User: An arginine on a loop stands out in a mostly helical site on my target, the Paracoccus anti-sigma regulatory factor, a Ser/Thr protein kinase.

The target sequence: MSLQQDMRPDLAEVDRIVPAMLATLSDALSEDRLSTVEICLAEALTNAVNHARASQTQSAIHITAQILADSVRIEIIDAGRQSPSDLYTDVTDLGDIDPMDENGRGIPLISQLADEVQFTPAEGRNRLCLSFNRGNGA

My starting nanobody, numbered sequentially along its chain: EVQLLESGGGEVQPGGSLRLSCAASGFTLSEYDLHWYRQAPGKQREWVSTISRWGGTNYAESVKGRFTISRDNAKNTLYLQMSSLRAEDTAVYYCARFDYEEGTSYVWGQGTLVTVKP

Structure prediction before any mutation:
């Protein structure tokens, strides 16, 4: 089963899209996992809006969700200029990372909460893929 | 100017309770996801809990069931209710809002110290 949504690169659209996505996913994930997805979606879509605003583009942000047997996969494509490749650092042990490094950069919460994160920066087509395990017996 | 100011820290015995507050100014708290982090002596800052702008909550496994994040939008204030406190919970607690400018960074408060002493 899949779901597709497009949004304008506008922060008010995040307020519309996130609750709509969660309503569709509510039968596929436990309440705890839905709260995790909610937080990850909010941060990811807000980042996508900011990418587009920094690039002064009005092109839509594309969101897909796929309900698979053991996971939910979410893909977000924004049309902003190429974002830094370390925006969604693939860090598996946050205890070894100083979230307040010398540049004041934080570790994205998405990397801690999603089961898998893949970010592919590209001019005009930044792609973020998130996976969330459903657990057996869903 | 965006500011976050934590309060409510102090000394407690193991098993005790505290409620931390984070007063926000310069922005409308309910329009953002809000976080608590903590930093124990000699350790790196770690995530504790998040409340989304829609009220969804999430917690680090080490505090799940003992801590409750909440907010009061009328007071523009974020809270962390801590119960069943343990020695490992001793830390400076920070509230934070993600700053969504190009690149990644957080807006942090000054922190409030929680000490759990036997």
């Amino acid at each position: 089963m899949s779901l597709q949504q497009d949004m304008r690169p506008d922060l008010a659209e995040v307020d519309r899209i996130v609750p709509a996505m969660l309503a569709t996913l509510s039968d596929a994930l436990s309440e705890d996992r839905l709260s995790t997805v909610e937080i990850c979606l909010a941060e990811a879509l807000t980042n996508a809006v900011n990418h587009a605003r920094a690039s002064q583009t009005q092109s839509a942000i594309h969101i897909t969700a796929q309900i698979l047997a053991d996971s939910v996969r979410i893909e977000i494509i924004d049309a902003g200029r190429q974002s830094p490749s370390d925006l969604y650092t693939d860090v598996t042990d946050l205890g070894d990372i100083d979230p307040m490094d010398e540049n004041g950069r934080g570790i994205p919460l998405i990397s801690q909460l999603a089961d898998e994160v893949q970010f592919t920066p590209a001019e005009g087509r930044n792609r973020l893929c998130l996976s969330f395990n459903r657990g057996n017996g869903a | 100017e965006v500011q976050l100011l934590e309060s409510g820290g102090g000394e407690v015995q193991p098993g005790g309770s505290l409620r931390l507050s984070c007063a926000a100014s310069g922005f409308t708290l309910s329009e953002y996801d809000l976080h608590w982090y903590r930093q124990a002596p000699g350790k790196q800052r770690e995530w504790v809990s998040t409340i989304s702008r829609w009220g969804g909550t999430n917690y680090a496994e080490s505090v799940k069931g003992r801590f409750t994040i909440s907010r009061d939008n009328a007071k523009n204030t974020l809270y962390l209710q801590m119960s069943s406190l343990r020695a490992e919970d001793t830390a400076v607690y920070y509230c934070a809002r993600f700053d969504y400018e190009e690149g990644t960074s957080y807006v942090w408060g000054q922190g409030t110290l929680v000490t759990v002493k036997p």

What are the comparisons based on?

Advisor: All structures and effects on binding are computed from a model of the interface, not measured. Each mutant is built on and compared with the incumbent, the best design so far.

User: What is the impact of asparagine in place of the binder's Asp33, in CDR1?

Advisor: Predicted binding strength decreases sharply. Asp33 only grazes target Ile39, Ala42 and Glu43, and the mutant cannot be placed reliably, so the contacts leave the loss unexplained.

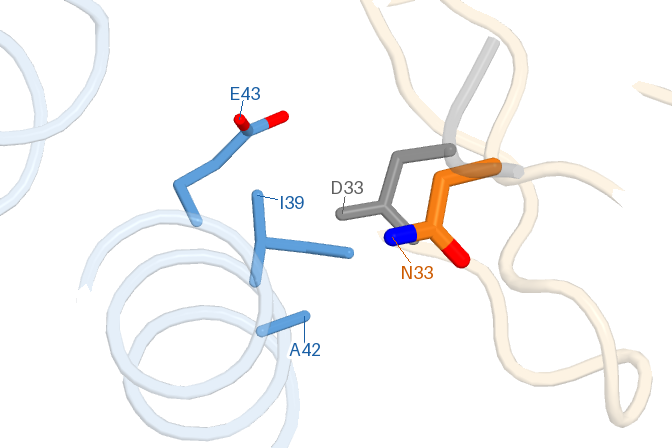
Asparagine (orange) in place of Asp33 (gray), with target Ile39, Ala42 and Glu43 (blue). Only one of the repeated predictions is pictured each time, with dashes for its possible hydrogen bonds; the text goes by what most predictions agree on, which may be fewer bonds.

User: Is the mutant with tyrosine in place of CDR1's His35 predicted to bind more strongly?

Advisor: Yes, it is, and it becomes the incumbent. Histidine hardly reaches target Leu109, whereas tyrosine rests against it and hydrogen-bonds to target Glu43, so the longer reach probably helps. Binder Arg53 also trades a hydrogen bond to target Thr46 for a salt bridge with target Asp15.

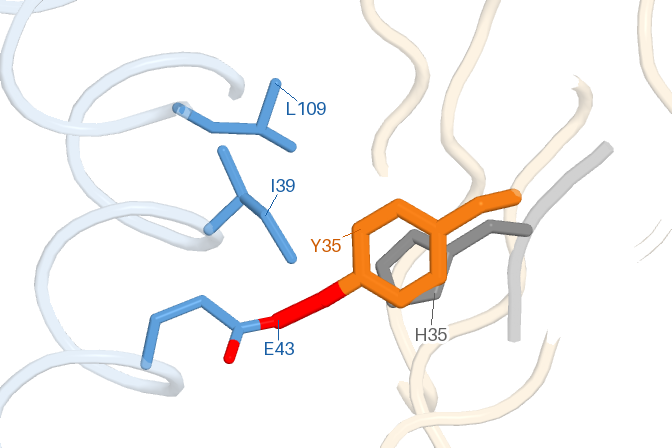
Tyrosine in place of His35, with target Glu43 and Leu109.

User: Should tryptophan in place of CDR2's Thr50 be considered a downgrade?

Advisor: Yes, a predicted downgrade. Tryptophan keeps threonine's contact with target Ile39 and adds Ser35, but the salt bridge to target Asp15 and binder Gly56's backbone hydrogen bond to target Glu38 disappear. The bulky ring may unsettle the rest of CDR2.

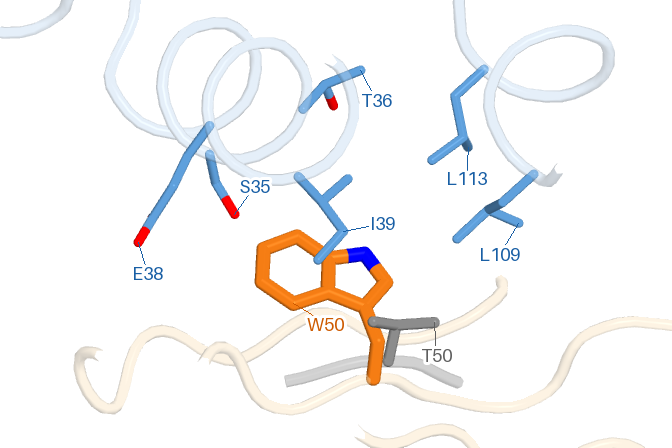
Tryptophan in place of Thr50, with target Ser35, Glu38 and Ile39.

User: How does glutamate in place of CDR3's Tyr100 affect binding?

Advisor: Predicted binding strength increases, making this the incumbent. Tyrosine lies against target Thr46, while glutamate meets target Leu11 and makes a backbone hydrogen bond to Asn50. The binder also shifts, and its Asp33 no longer sits close to target Glu43, which may ease repulsion between the acids.

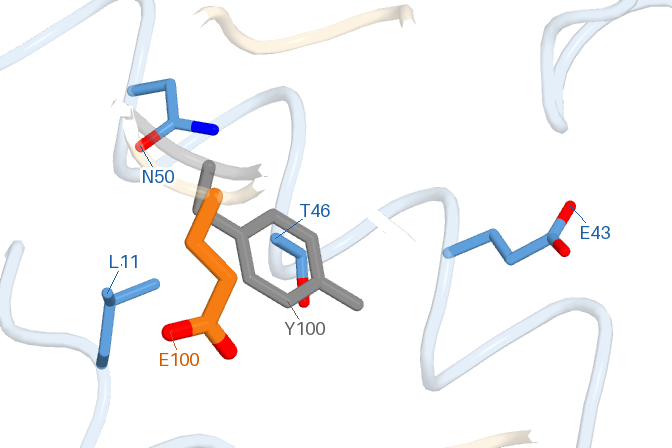
Glutamate in place of Tyr100, with target Leu11, Thr46 and Asn50.

User: Would arginine in place of binder Tyr35 give stronger binding?

Advisor: No, binding is predicted to be far weaker. Arginine still touches target Leu109 and turns the hydrogen bond with Glu43 into a salt bridge. However, binder Asp33 loses target Ile39, binder Glu100 loses target Leu11, and binder Asn58 loses its hydrogen bond to target Ser35's backbone. Accommodating the charge pair may cost more than it returns.

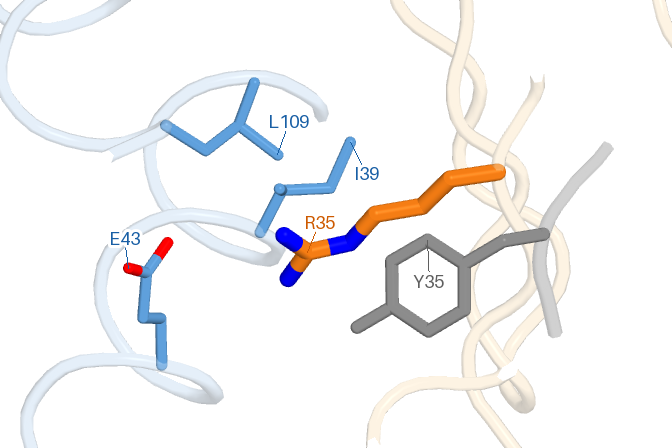
Arginine in place of Tyr35, with target Ile39, Glu43 and Leu109.

User: Is aspartate in place of binder Glu100 a step down?

Advisor: No, essentially a lateral move in the predictions, so glutamate stays. The shorter acid keeps the contact with target Leu11 but lacks the backbone hydrogen bond to Asn50, suggesting that bond matters little.

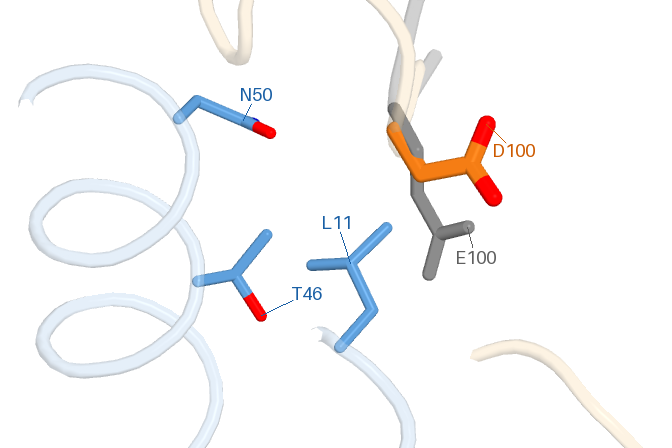
Aspartate in place of Glu100, with target Leu11 and Asn50.

User: What does aspartate in place of CDR3's Thr104 do?

Advisor: Predicted binding strength is essentially unaffected, and threonine stays. Contact with target Ile107 gives way to contacts with Leu87 and Arg105, plus a hydrogen bond between backbones at target Gly106, apparently an even exchange.

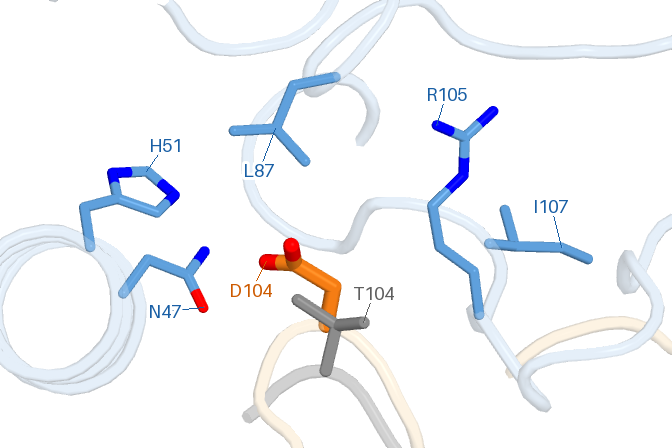
Aspartate in place of Thr104, with target Leu87, Arg105 and Ile107.

User: Does glycine in place of binder Thr50, together with lysine in place of binder Arg53, strengthen binding?

Advisor: No, this mutant is predicted to bind far more weakly. In the incumbent, these CDR2 residues touch target Ile39 and pair with target Asp15, respectively. The mutant has no trustworthy bound arrangement, and this comparison cannot apportion the blame.

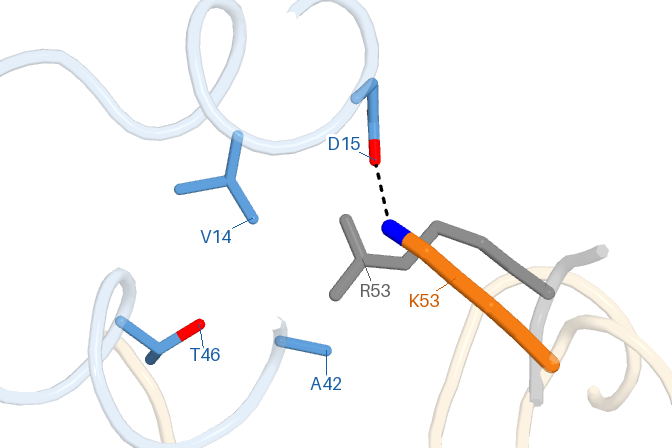
Lysine in place of Arg53 in the double mutant, with target Asp15 and Thr46.

User: Is lysine in place of binder Arg53 a downgrade by itself?

Advisor: Yes, a large predicted downgrade. Lysine preserves the salt bridge with target Asp15, yet binder Asp33 loses target Ile39 and binder Asn58 loses its bond to target Ser35. Charge alone seems insufficient, and arginine's longer, forked side chain may hold the binder in a better position.

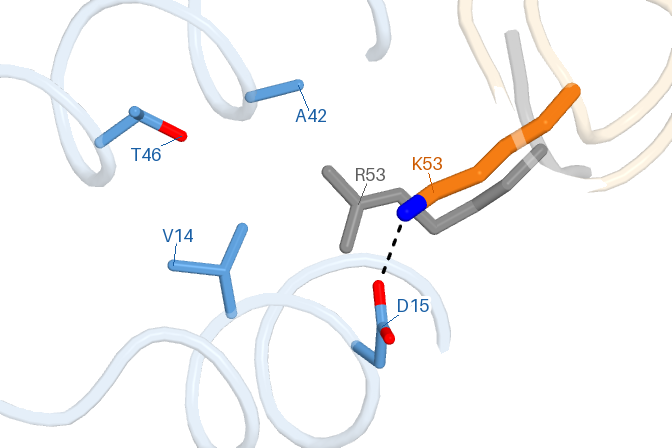
Lysine in place of Arg53 alone, with target Val14, Asp15 and Thr46.

User: What is the effect of leucine in place of binder Asp33?

Advisor: Computed binding strength falls steeply. Aspartate leans on target Ile39, whereas leucine meets Ala42 and Glu43. The binder moves and its Asn58 again loses the bond to target Ser35, so the nonpolar side chain may seat it poorly.

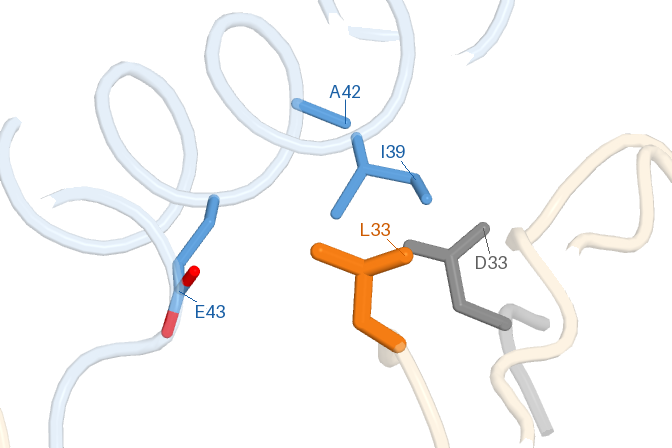
Leucine in place of Asp33, with target Ile39, Ala42 and Glu43.

User: Is binding any stronger with tryptophan in place of binder Asp33?

Advisor: No, it is expected to be much weaker, and no dependable model of the complex emerges. The ring might not fit where aspartate meets target Ile39, but bulk cannot explain asparagine's failure. The position seems to need aspartate's combination of size and charge.

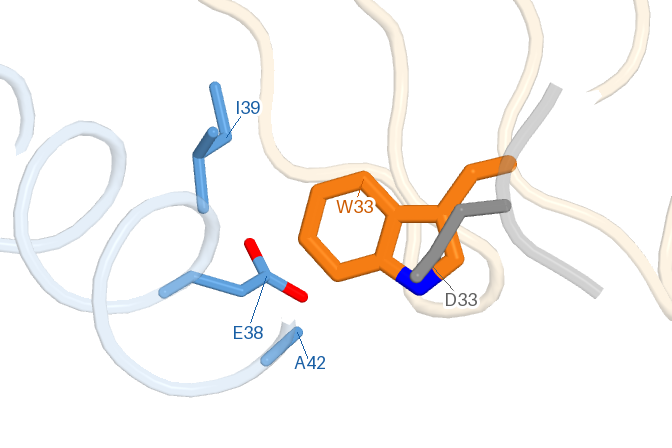
Tryptophan in place of Asp33, with target Glu38, Ile39 and Ala42.

User: Would histidine in place of binder Tyr35, plus glutamate in place of binder Thr104, count as a downgrade?

Advisor: No, the prediction is about level, and neither is kept. Histidine gives up the hydrogen bond to target Glu43 and only brushes Leu109. Glutamate exchanges target Ile107 for His51, Pro84 and Leu87, with a hydrogen bond to Ser83 and a backbone one to Arg105. These gains may offset the lost tyrosine, though glutamate's effect is not isolated.

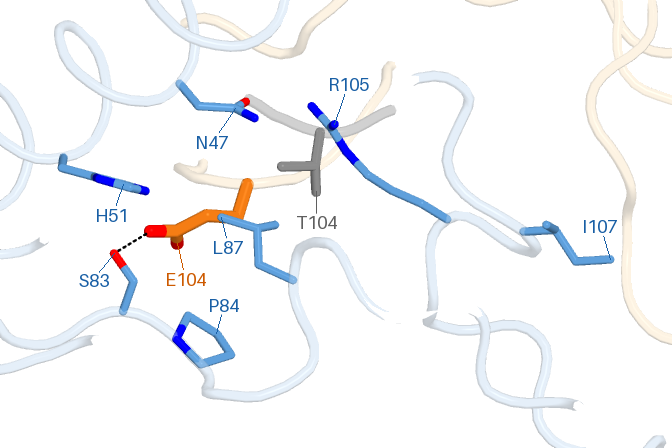
Glutamate in place of Thr104, with target His51, Ser83, Pro84 and Leu87.

User: How does binding respond to glycine in place of CDR3's Ser105?

Advisor: Its modelled strength hardly changes, so serine stays. Serine skims target Arg105 and glycine skims target Gly104, suggesting a peripheral position.

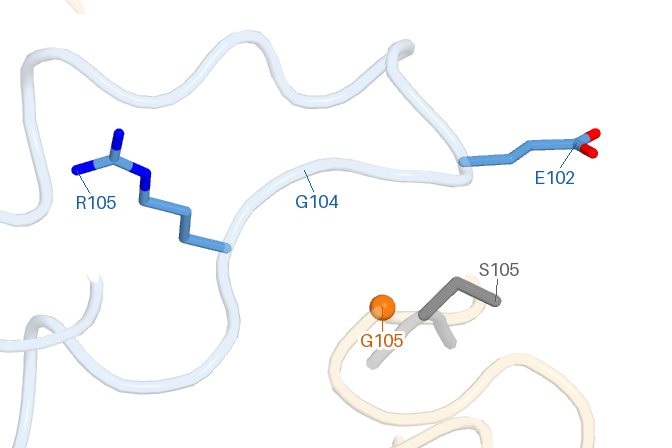
Glycine in place of Ser105, with target Gly104 and Arg105.

User: Does the mutant with tyrosine in place of binder Thr104 bind more strongly?

Advisor: No, predicted binding is comparable, and the incumbent stands. Instead of target Ile107, tyrosine lies against Asn47, Leu87, Tyr88 and Pro108, hydrogen-bonding to Tyr88 and, through its backbone, to Asn47. Broader contact here brings no evident benefit.

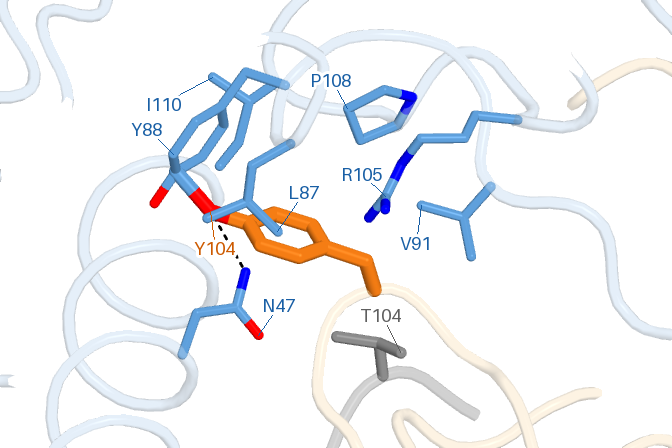
Tyrosine in place of Thr104, with target Asn47, Leu87, Tyr88 and Pro108.

User: Are proline in place of Gly103 and aspartate in place of Tyr106, both in CDR3, together a downgrade?

Advisor: No, a predicted upgrade, and both are kept. Glycine scarcely reaches target Asn47 and Asn50, while proline nestles against target Asn103 and Arg105. Tyrosine touches target Arg105 and hydrogen-bonds to the backbone there and at Gly106, whereas aspartate forms a salt bridge with that arginine.

The binder shifts, bringing its Tyr37 and Phe98 onto target Arg105, although its Tyr35 loses the bond to target Glu43. Loop stiffening and charge pairing could each help, but neither replacement can be credited alone.

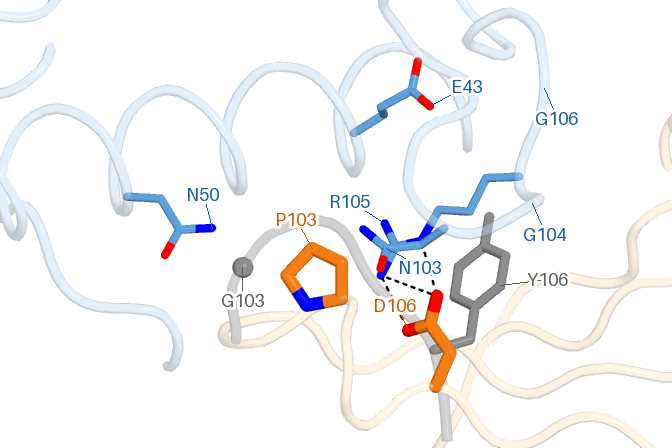
Proline in place of Gly103 and aspartate in place of Tyr106, with target Asn103, Arg105 and Gly106.

User: Which design is best overall?

Advisor: That last mutant, carrying Tyr35, Glu100, Pro103 and Asp106, is predicted to bind far better than the start, with a confidently modelled interface.

Its sequence: EVQLLESGGGEVQPGGSLRLSCAASGFTLSEYDLYWYRQAPGKQREWVSTISRWGGTNYAESVKGRFTISRDNAKNTLYLQMSSLRAEDTAVYYCARFDEEEPTSDVWGQGTLVTVKP

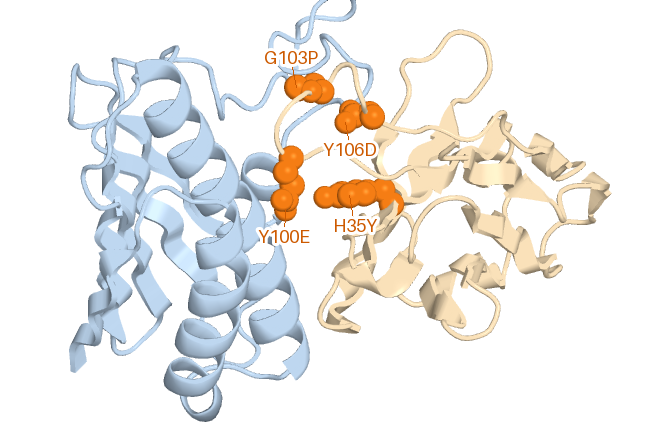
The final complex, with the target pale blue, the binder pale orange and side chains that differ from the start as orange spheres.

User: What does this target want from a binder?

Advisor: Along the target's helices, the predictions favor binder Asp33 and a compact Thr50 against target Ile39, binder Arg53 paired with target Asp15, binder Tyr35 against target Leu109, and an acid at binder position 100. Binder Trp47 and Trp54, never varied, supply nonpolar contact. At the target's loop, they favor surrounding Arg105 with the binder's Pro103, acidic Asp106 and aromatic Tyr37 and Phe98.

Binder positions 104 and 105 appear tolerant. The predictions argue against replacing Asp33, and against arginine at 35, tryptophan at 50 or lysine at 53, even where the new side chain's own contacts look attractive.